User: What chemical problem does a minibinder face at this site on the DUF4833 domain-containing protein from Flavobacteriales?

Target: MNRILLFLLLSFNVLMAQEGYPKPKITEDLLFYIQHSSNHNTFVYEWSGDKSDPIDVFRINYEDKVQKEELTGIQRKFAYGVSYTNASKTQFSLAASKKSILHIKTDGDKRWVEITTSKHKIKIDHIFIKLQSKSNGINAKAEYILVYGKNQNNKSIVEKIIL

Starting binder: QDEMREVLRKLGFSEDEIEDFELFLALEGDDYDDESIKKLMLKVVEDQKKNGNLPSPAEVERLVKEFVKAFRRWRRRRRRRRRRRQ

The predicted pose of the binder on its target:
């Protein structure tokens, strides 16, 4: 087999195999994003520039590549919406997890979001939510959450939270 | 098949919305009793009116009652599966 032909075949296969969840454009306003295994939507959290509502959240549709869409009322109310938990709106929870408090941090022009788990304080890059692979309807078991980010020593970590 | 899922479809939920509601139940469902889940569903139905896909008021009342019954059964099954003993 010709080396050039083998290289082209390998390159083509890599390109064809690179399907995945849509990822947000990396901007200075990006805080973090959430990927959900069962519907292949990506939920993006950005600094809004509005102190009265500092976090803007939208979804990216996997089927339409990277196309911004508003959350539905249900998605906002039950899953990915933001509920601020203090008057300065520097602390919030997600609608799906009111017990987990998230903190908006600022250093000059840089902004990020931190979560404190039982093990770590994490500067969040993104969250992956794994539900049971079989669609068993409302009885489906959420298996785990992966929190991707950096720990207090600025080392990349992934924390698995069993549900 | 799944009784809660079917009720949500009749209330006008899309399949994506049903999946996101399933995530909510997996994470927060143990914190709800019959009254609190009923109040939550009534508020959800009010928000659905804005989308224009709502059944009659009488059918909404019936479906919310059916949802509460299905939720009660789901909660009992979930507590058995978590393999915790109280």

Expert: It must cover greasy side chains while accommodating the charges beside them. The target's Ile74 and Phe78 share a helix with Lys77, and a loop carries Lys98 and Lys99. The starting binder meets this surface mainly with its second helix, supported by its third. All structures and binding outcomes here are computed, not measured. Each variant is compared with the template, the best design so far.

User: What happens with Glu19 to Ile and Ala26 to Ser in the binder's second helix?

Expert: Predicted affinity increases, and this variant becomes the template. Ile19 rests against the target's Ser38, giving up the glutamate's hydrogen bond. Where Ala26 only grazed the target's Ala142, Ser26 hydrogen-bonds to its backbone and touches Lys141. Either edit could be responsible.

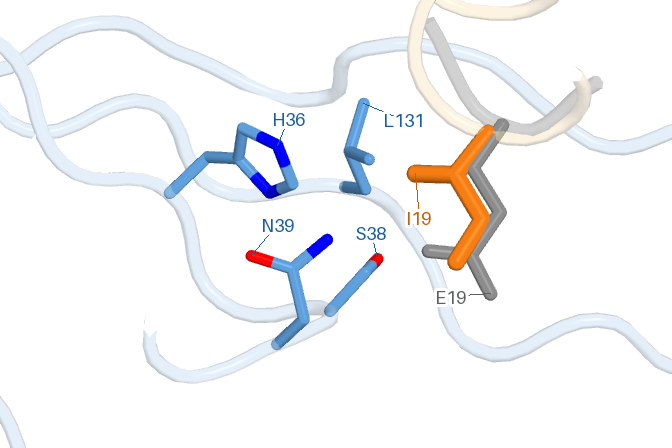
Glu19 to Ile, with the old side chain gray, the new one orange, and the target's His36, Ser38, Asn39 and Leu131 blue. Throughout, dashed lines are the polar contacts of just the one model drawn; the text follows the consensus of the predictions, so the two can differ.

User: And Phe21 to Val, in the same helix?

Expert: Computed binding goes up, so Val21 is carried forward. Both side chains touch the target's Phe78, but now the binder's Met41 reaches that ring too, and its Asp20 trades contact with the target's Gln75 for Ala79. The smaller side chain may let its neighbours settle closer.

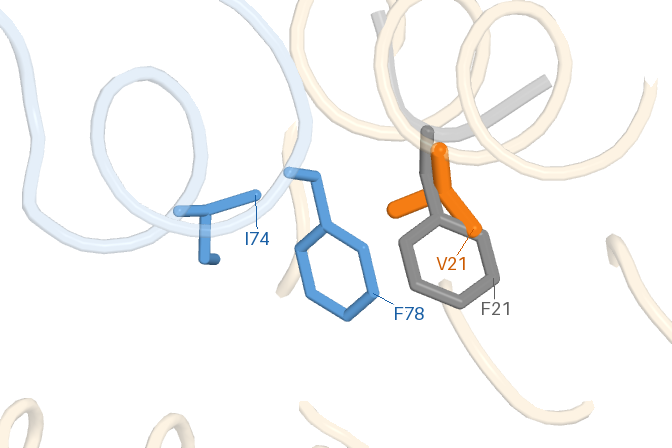
Phe21 to Val, with the target's Ile74 and Phe78.

User: What about Glu22 to Pro with Phe24 to Tyr?

Expert: Predicted binding is much weaker, and the template stays. Tyr24 still meets the target's Phe78, but Pro22 loses the glutamate's contact with the target's Asn139 and its hydrogen bond to the Ala140 backbone. The binder also shifts position. Proline may distort the helix, though the tyrosine could contribute.

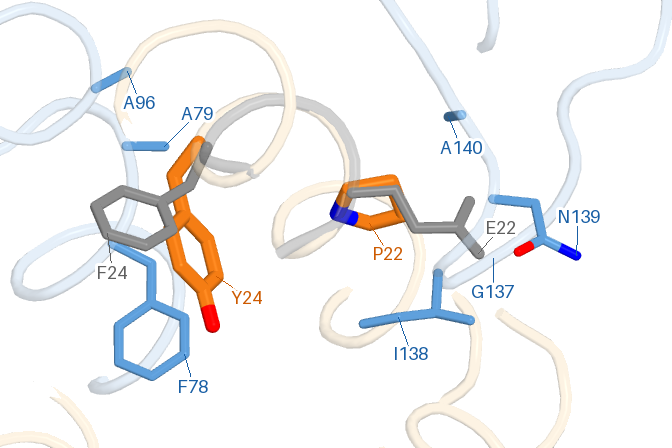
Phe24 to Tyr and Glu22 to Pro, with the target's Phe78, Ala96, Asn139 and Ala140.

User: How does Asp2 to Glu, in the first helix, fare with Val21 to Met?

Expert: Predicted affinity decreases sharply, so neither is kept. Asp2 lay against the target's Gly137 and Ile138, whereas Glu2 finds no lasting partner. Met21 touches the target's Ile74 as well as Phe78, but its length may bring back crowding. The two effects cannot be separated.

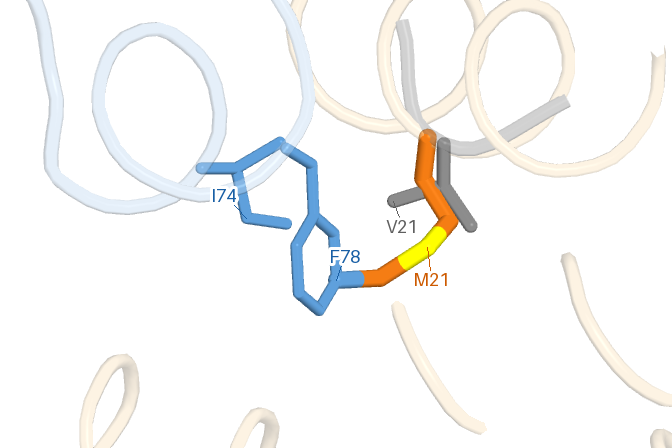
Val21 to Met, with the target's Ile74 and Phe78.

User: Suppose Phe24 to Tyr comes with Met41 to Glu, in the third helix?

Expert: This variant is expected to be a far weaker binder and is dropped. Both original residues touched the target's Phe78, and now no reliable bound arrangement emerges. Placing a carboxylate against a greasy ring could be costly, but that is an inference without new contacts to inspect.

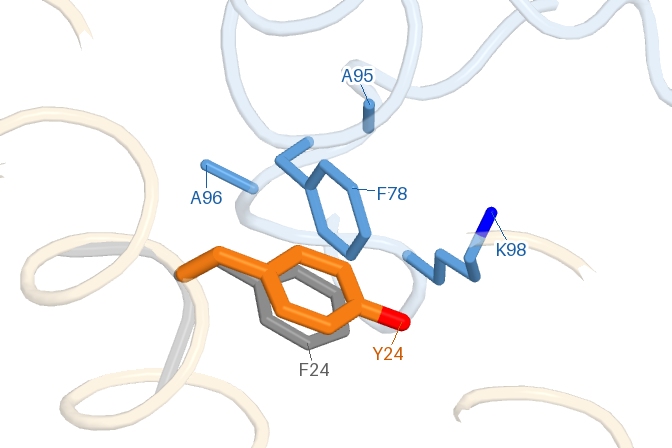
Phe24 to Tyr, with the target's Phe78, Ala95, Ala96 and Lys98.

User: What do Leu23 to Ile and Leu40 to Gly do?

Expert: Computed binding goes down, leaving the template unchanged. Leu23 met the target's Ile129, while Ile23 meets His36 and Leu131 instead. Gly40 has no side chain to replace the leucine against the target's Phe78, and the binder's Val21 leaves that ring too. Poorer coverage is a plausible cause, and glycine may also loosen the third helix.

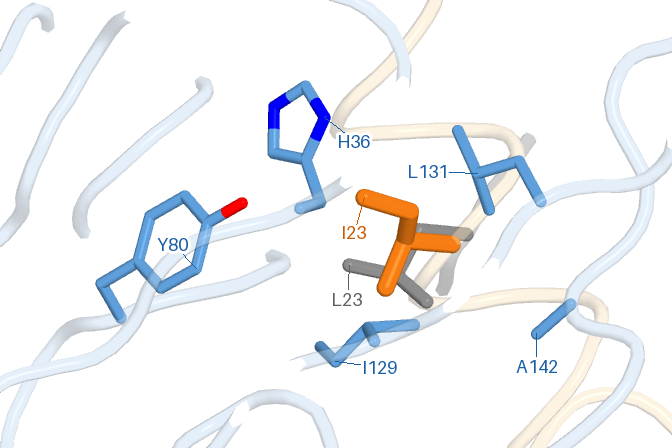
Leu23 to Ile, with the target's His36, Tyr80, Ile129 and Leu131.

User: How about Glu22 to Asn with Lys43 to Glu?

Expert: The pair is predicted to boost binding, and both enter the template. The binder's Lys43 sat near the target's Lys77, positive against positive, and Glu43 forms a salt bridge there instead. Asn22 only brushes the target's Asn139 and Ala140, so the charge reversal is the likelier explanation, although it is not tested alone.

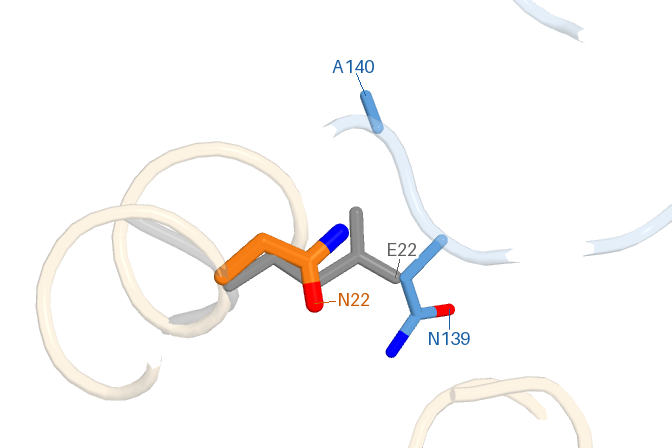
Glu22 to Asn, with the target's Asn139 and Ala140.

User: What does Glu28 to Gly do by itself?

Expert: Predicted affinity is about the same, and Glu28 stays. The glutamate lay along the target's Ala96, Ser97 and Lys98, hydrogen-bonding to the Lys98 backbone. Gly28 makes a backbone-to-backbone hydrogen bond with Ala96, while the binder's Asp31 and Tyr32 lean on the target's Lys99 and Lys98, respectively, perhaps compensating.

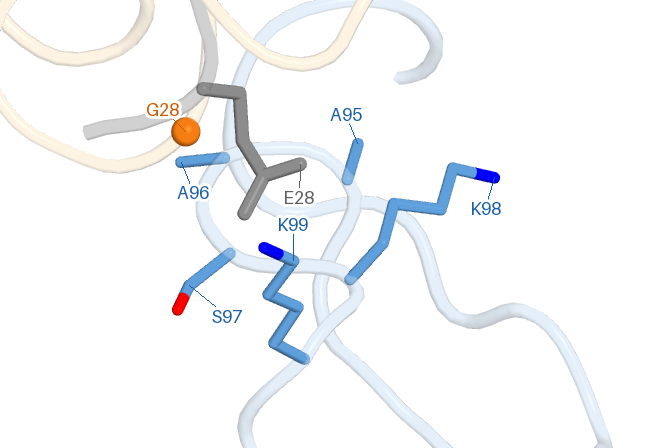
Glu28 to Gly, with the target's Ala96, Ser97, Lys98 and Lys99.

User: And Phe24 to Asn?

Expert: Computed binding holds roughly steady, so the template keeps Phe24. Asn24 still touches the target's Phe78 and adds hydrogen bonds to the backbone of Phe78 and Ala95. These may offset the lost greasy surface, so an aromatic ring appears optional here.

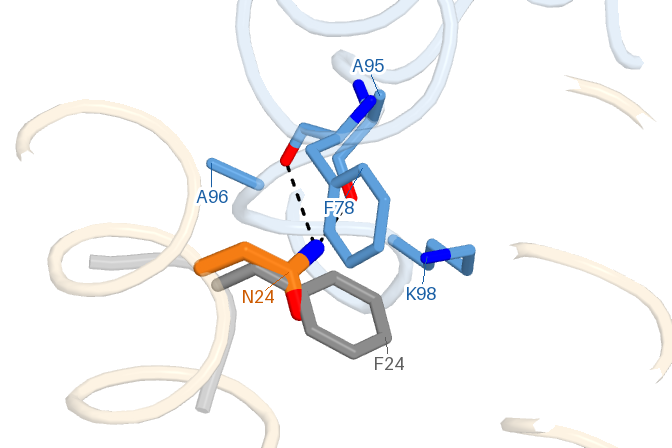
Phe24 to Asn, with the target's Phe78, Ala95, Ala96 and Lys98.

User: What about Phe24 to Tyr alongside Leu40 to Phe?

Expert: Predicted binding is weaker, and both are discarded. Each new ring touches the target's Phe78, but position 40 loses the target's Lys77. The binder's Val21 also leaves Phe78, and its Leu23 leaves the target's Tyr80 and Ile129. The added bulk may displace these neighbours.

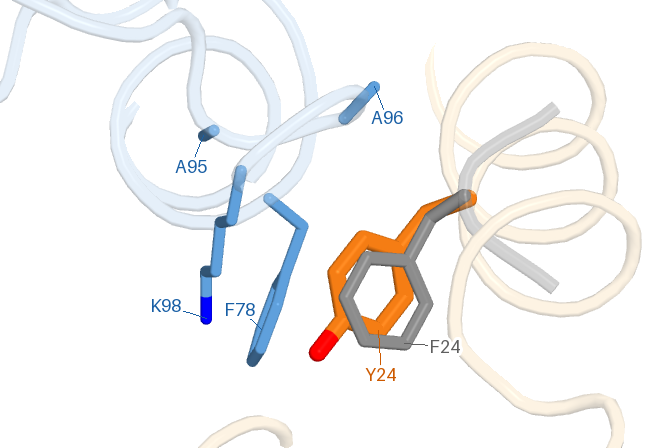
Phe24 to Tyr, with the target's Phe78, Ala95, Ala96 and Lys98.

User: How do Asp2 to Lys and Leu27 to Ile fare?

Expert: They are predicted to diminish binding, so the template stands. Lys2 loses the aspartate's contact with the target's Gly137. Leu27 spanned the target's Ala96 and Leu163, but Ile27, branching closer to the backbone, keeps only Leu163. Either loss could matter.

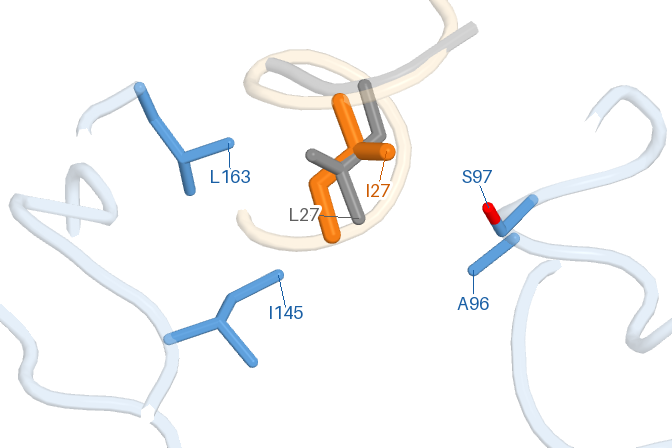
Leu27 to Ile, with the target's Ala96, Ser97, Ile145 and Leu163.

User: What follows from Phe24 to Leu with Met41 to Asp?

Expert: Computed binding goes down steeply, and neither is retained. Both positions previously touched the target's Phe78, and the complex now has no dependable placement. An acid at 41 is common to both such collapses, which casts suspicion on it, though position 24 changes each time too.

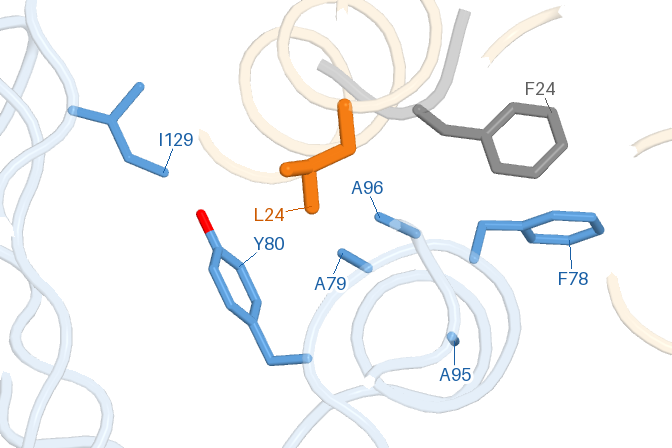
Phe24 to Leu, with the target's Phe78, Tyr80, Ala96 and Ile129.

User: And Leu42 to Tyr with Asn51 to Arg, in the third helix?

Expert: Predicted affinity increases, making this the new template. Neither old residue had a stable target contact. Tyr42 still has none, and Arg51 only skims the target's Thr72, so direct contacts do not explain the gain. Elsewhere, the binder's Asp2 gains a hydrogen bond to the target's Asn139, and its Glu28 bonds to Ser97 and the Lys99 backbone, suggesting an indirect effect.

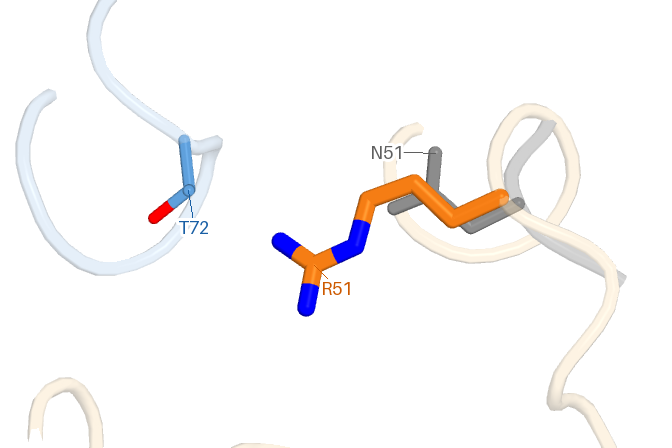
Asn51 to Arg, with the target's Thr72.

User: What about Leu8 to Met, in the first helix?

Expert: This is expected to be a weaker binder, so Leu8 remains. The leucine's faint contact with the target's Ile138 disappears, as do the hydrogen bonds from the binder's Asp2 and Glu28 to the target's Asn139 and Ser97. Leu8 may help hold the binder's helices in position.

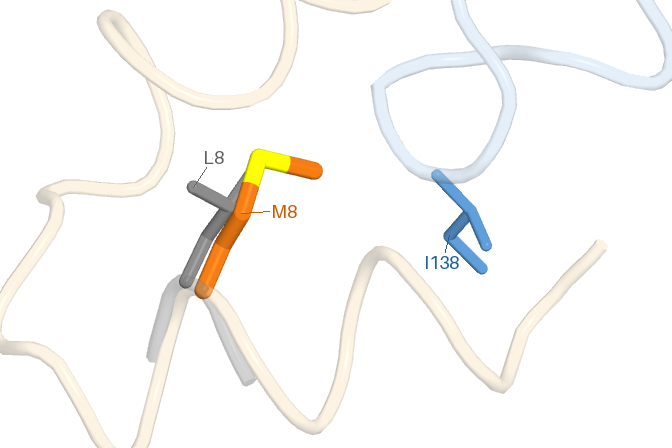
Leu8 to Met, with the target's Ile138.

User: What happens with Asp2 to Glu and Arg51 to Gln?

Expert: Predicted affinity decreases, and the template is unchanged. The longer Glu2 loses the hydrogen bond to the target's Asn139 and merely grazes Ile138. Gln51 gives up the light contact with the target's Thr72, and the binder's Glu28 loses its bonds to Ser97 and Lys99. Neither edit can be blamed alone.

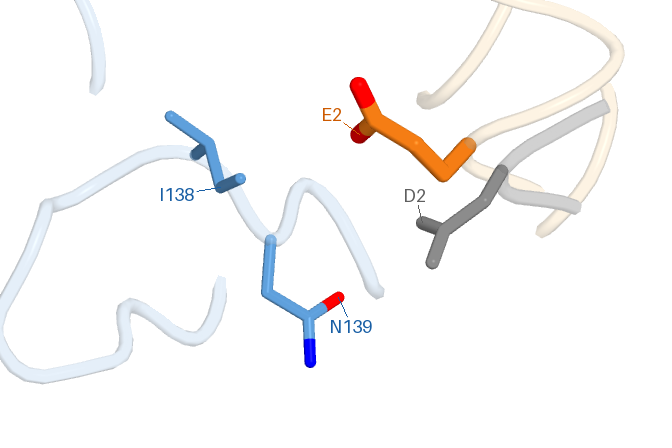
Asp2 to Glu, with the target's Ile138 and Asn139.

User: And Phe24 to Met with Glu28 to Arg?

Expert: Predicted binding is far weaker, so both are set aside. Met24 keeps contact with the target's Phe78. Arg28 replaces the glutamate's hydrogen bonds to the target's Ser97, Lys98 and Lys99 with a bond to the Ala95 backbone, and brings positive charge near Lys98. The binder's Asp31 also loses its salt bridge to Lys99. Since glycine was tolerated at 28 in an earlier template, repulsion seems a likelier cause than the missing glutamate, though Met24 may contribute.

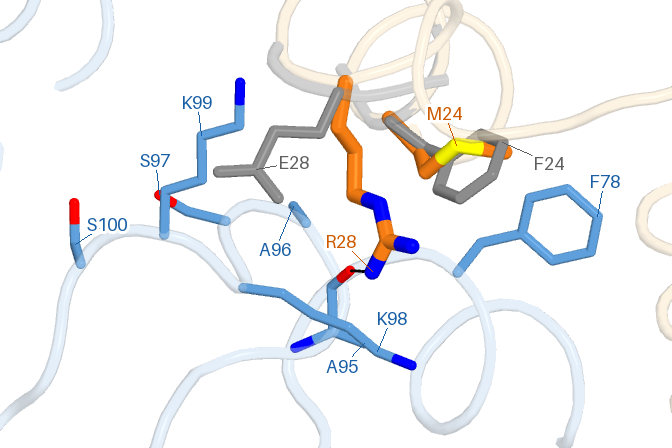
Glu28 to Arg and Phe24 to Met, with the target's Phe78, Ala95, Ser97, Lys98 and Lys99.

User: Which design is best overall?

Expert: The template carrying Ile19, Val21, Asn22, Ser26, Tyr42, Glu43 and Arg51. Its predicted binding is far stronger than the starting binder's, and its interface is modelled with confidence.

Final binder: QDEMREVLRKLGFSEDEIIDVNLFLSLEGDDYDDESIKKLMYEVVEDQKKRGNLPSPAEVERLVKEFVKAFRRWRRRRRRRRRRRQ

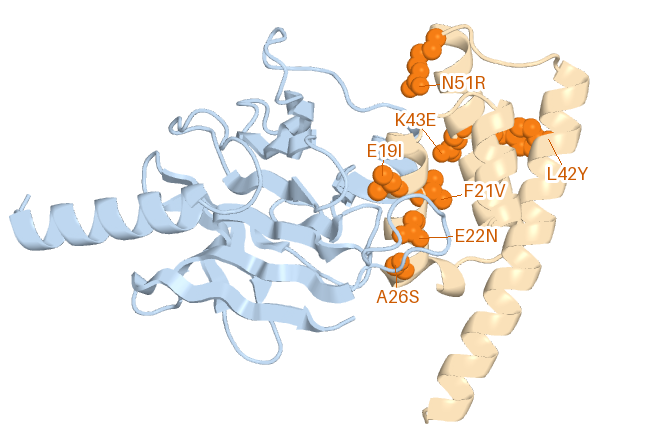
The whole final complex, with the target pale blue, the binder pale orange, and side chains that differ from the start as orange spheres.

User: What does this target want from a binder?

Expert: The predictions favor a closely fitted nonpolar cover for the target's Ile74 and Phe78, supplied by the binder's Val21, Phe24, Leu40, Met41 and Val44. Valine beats phenylalanine at 21, and asparagine can stand in at 24. The binder's Leu23 and Leu27 extend the cover toward the target's Ile129 and Leu163.

Around that core, they favor acids facing the target's lysines: Glu43 by Lys77, and Glu28 and Asp31 by Lys98 and Lys99. Short polar side chains, the binder's Asp2, Asp20 and Ser26, supply hydrogen bonds to the target's Asn139, Tyr80 and Ala142 backbone, respectively.

They argue for keeping the binder's Leu8 and against acids at 41, arginine at 28, proline at 22, tyrosine at 24, glycine or phenylalanine at 40, and longer side chains at 2. Apart from Leu8, those cautions come from paired edits, so each is provisional.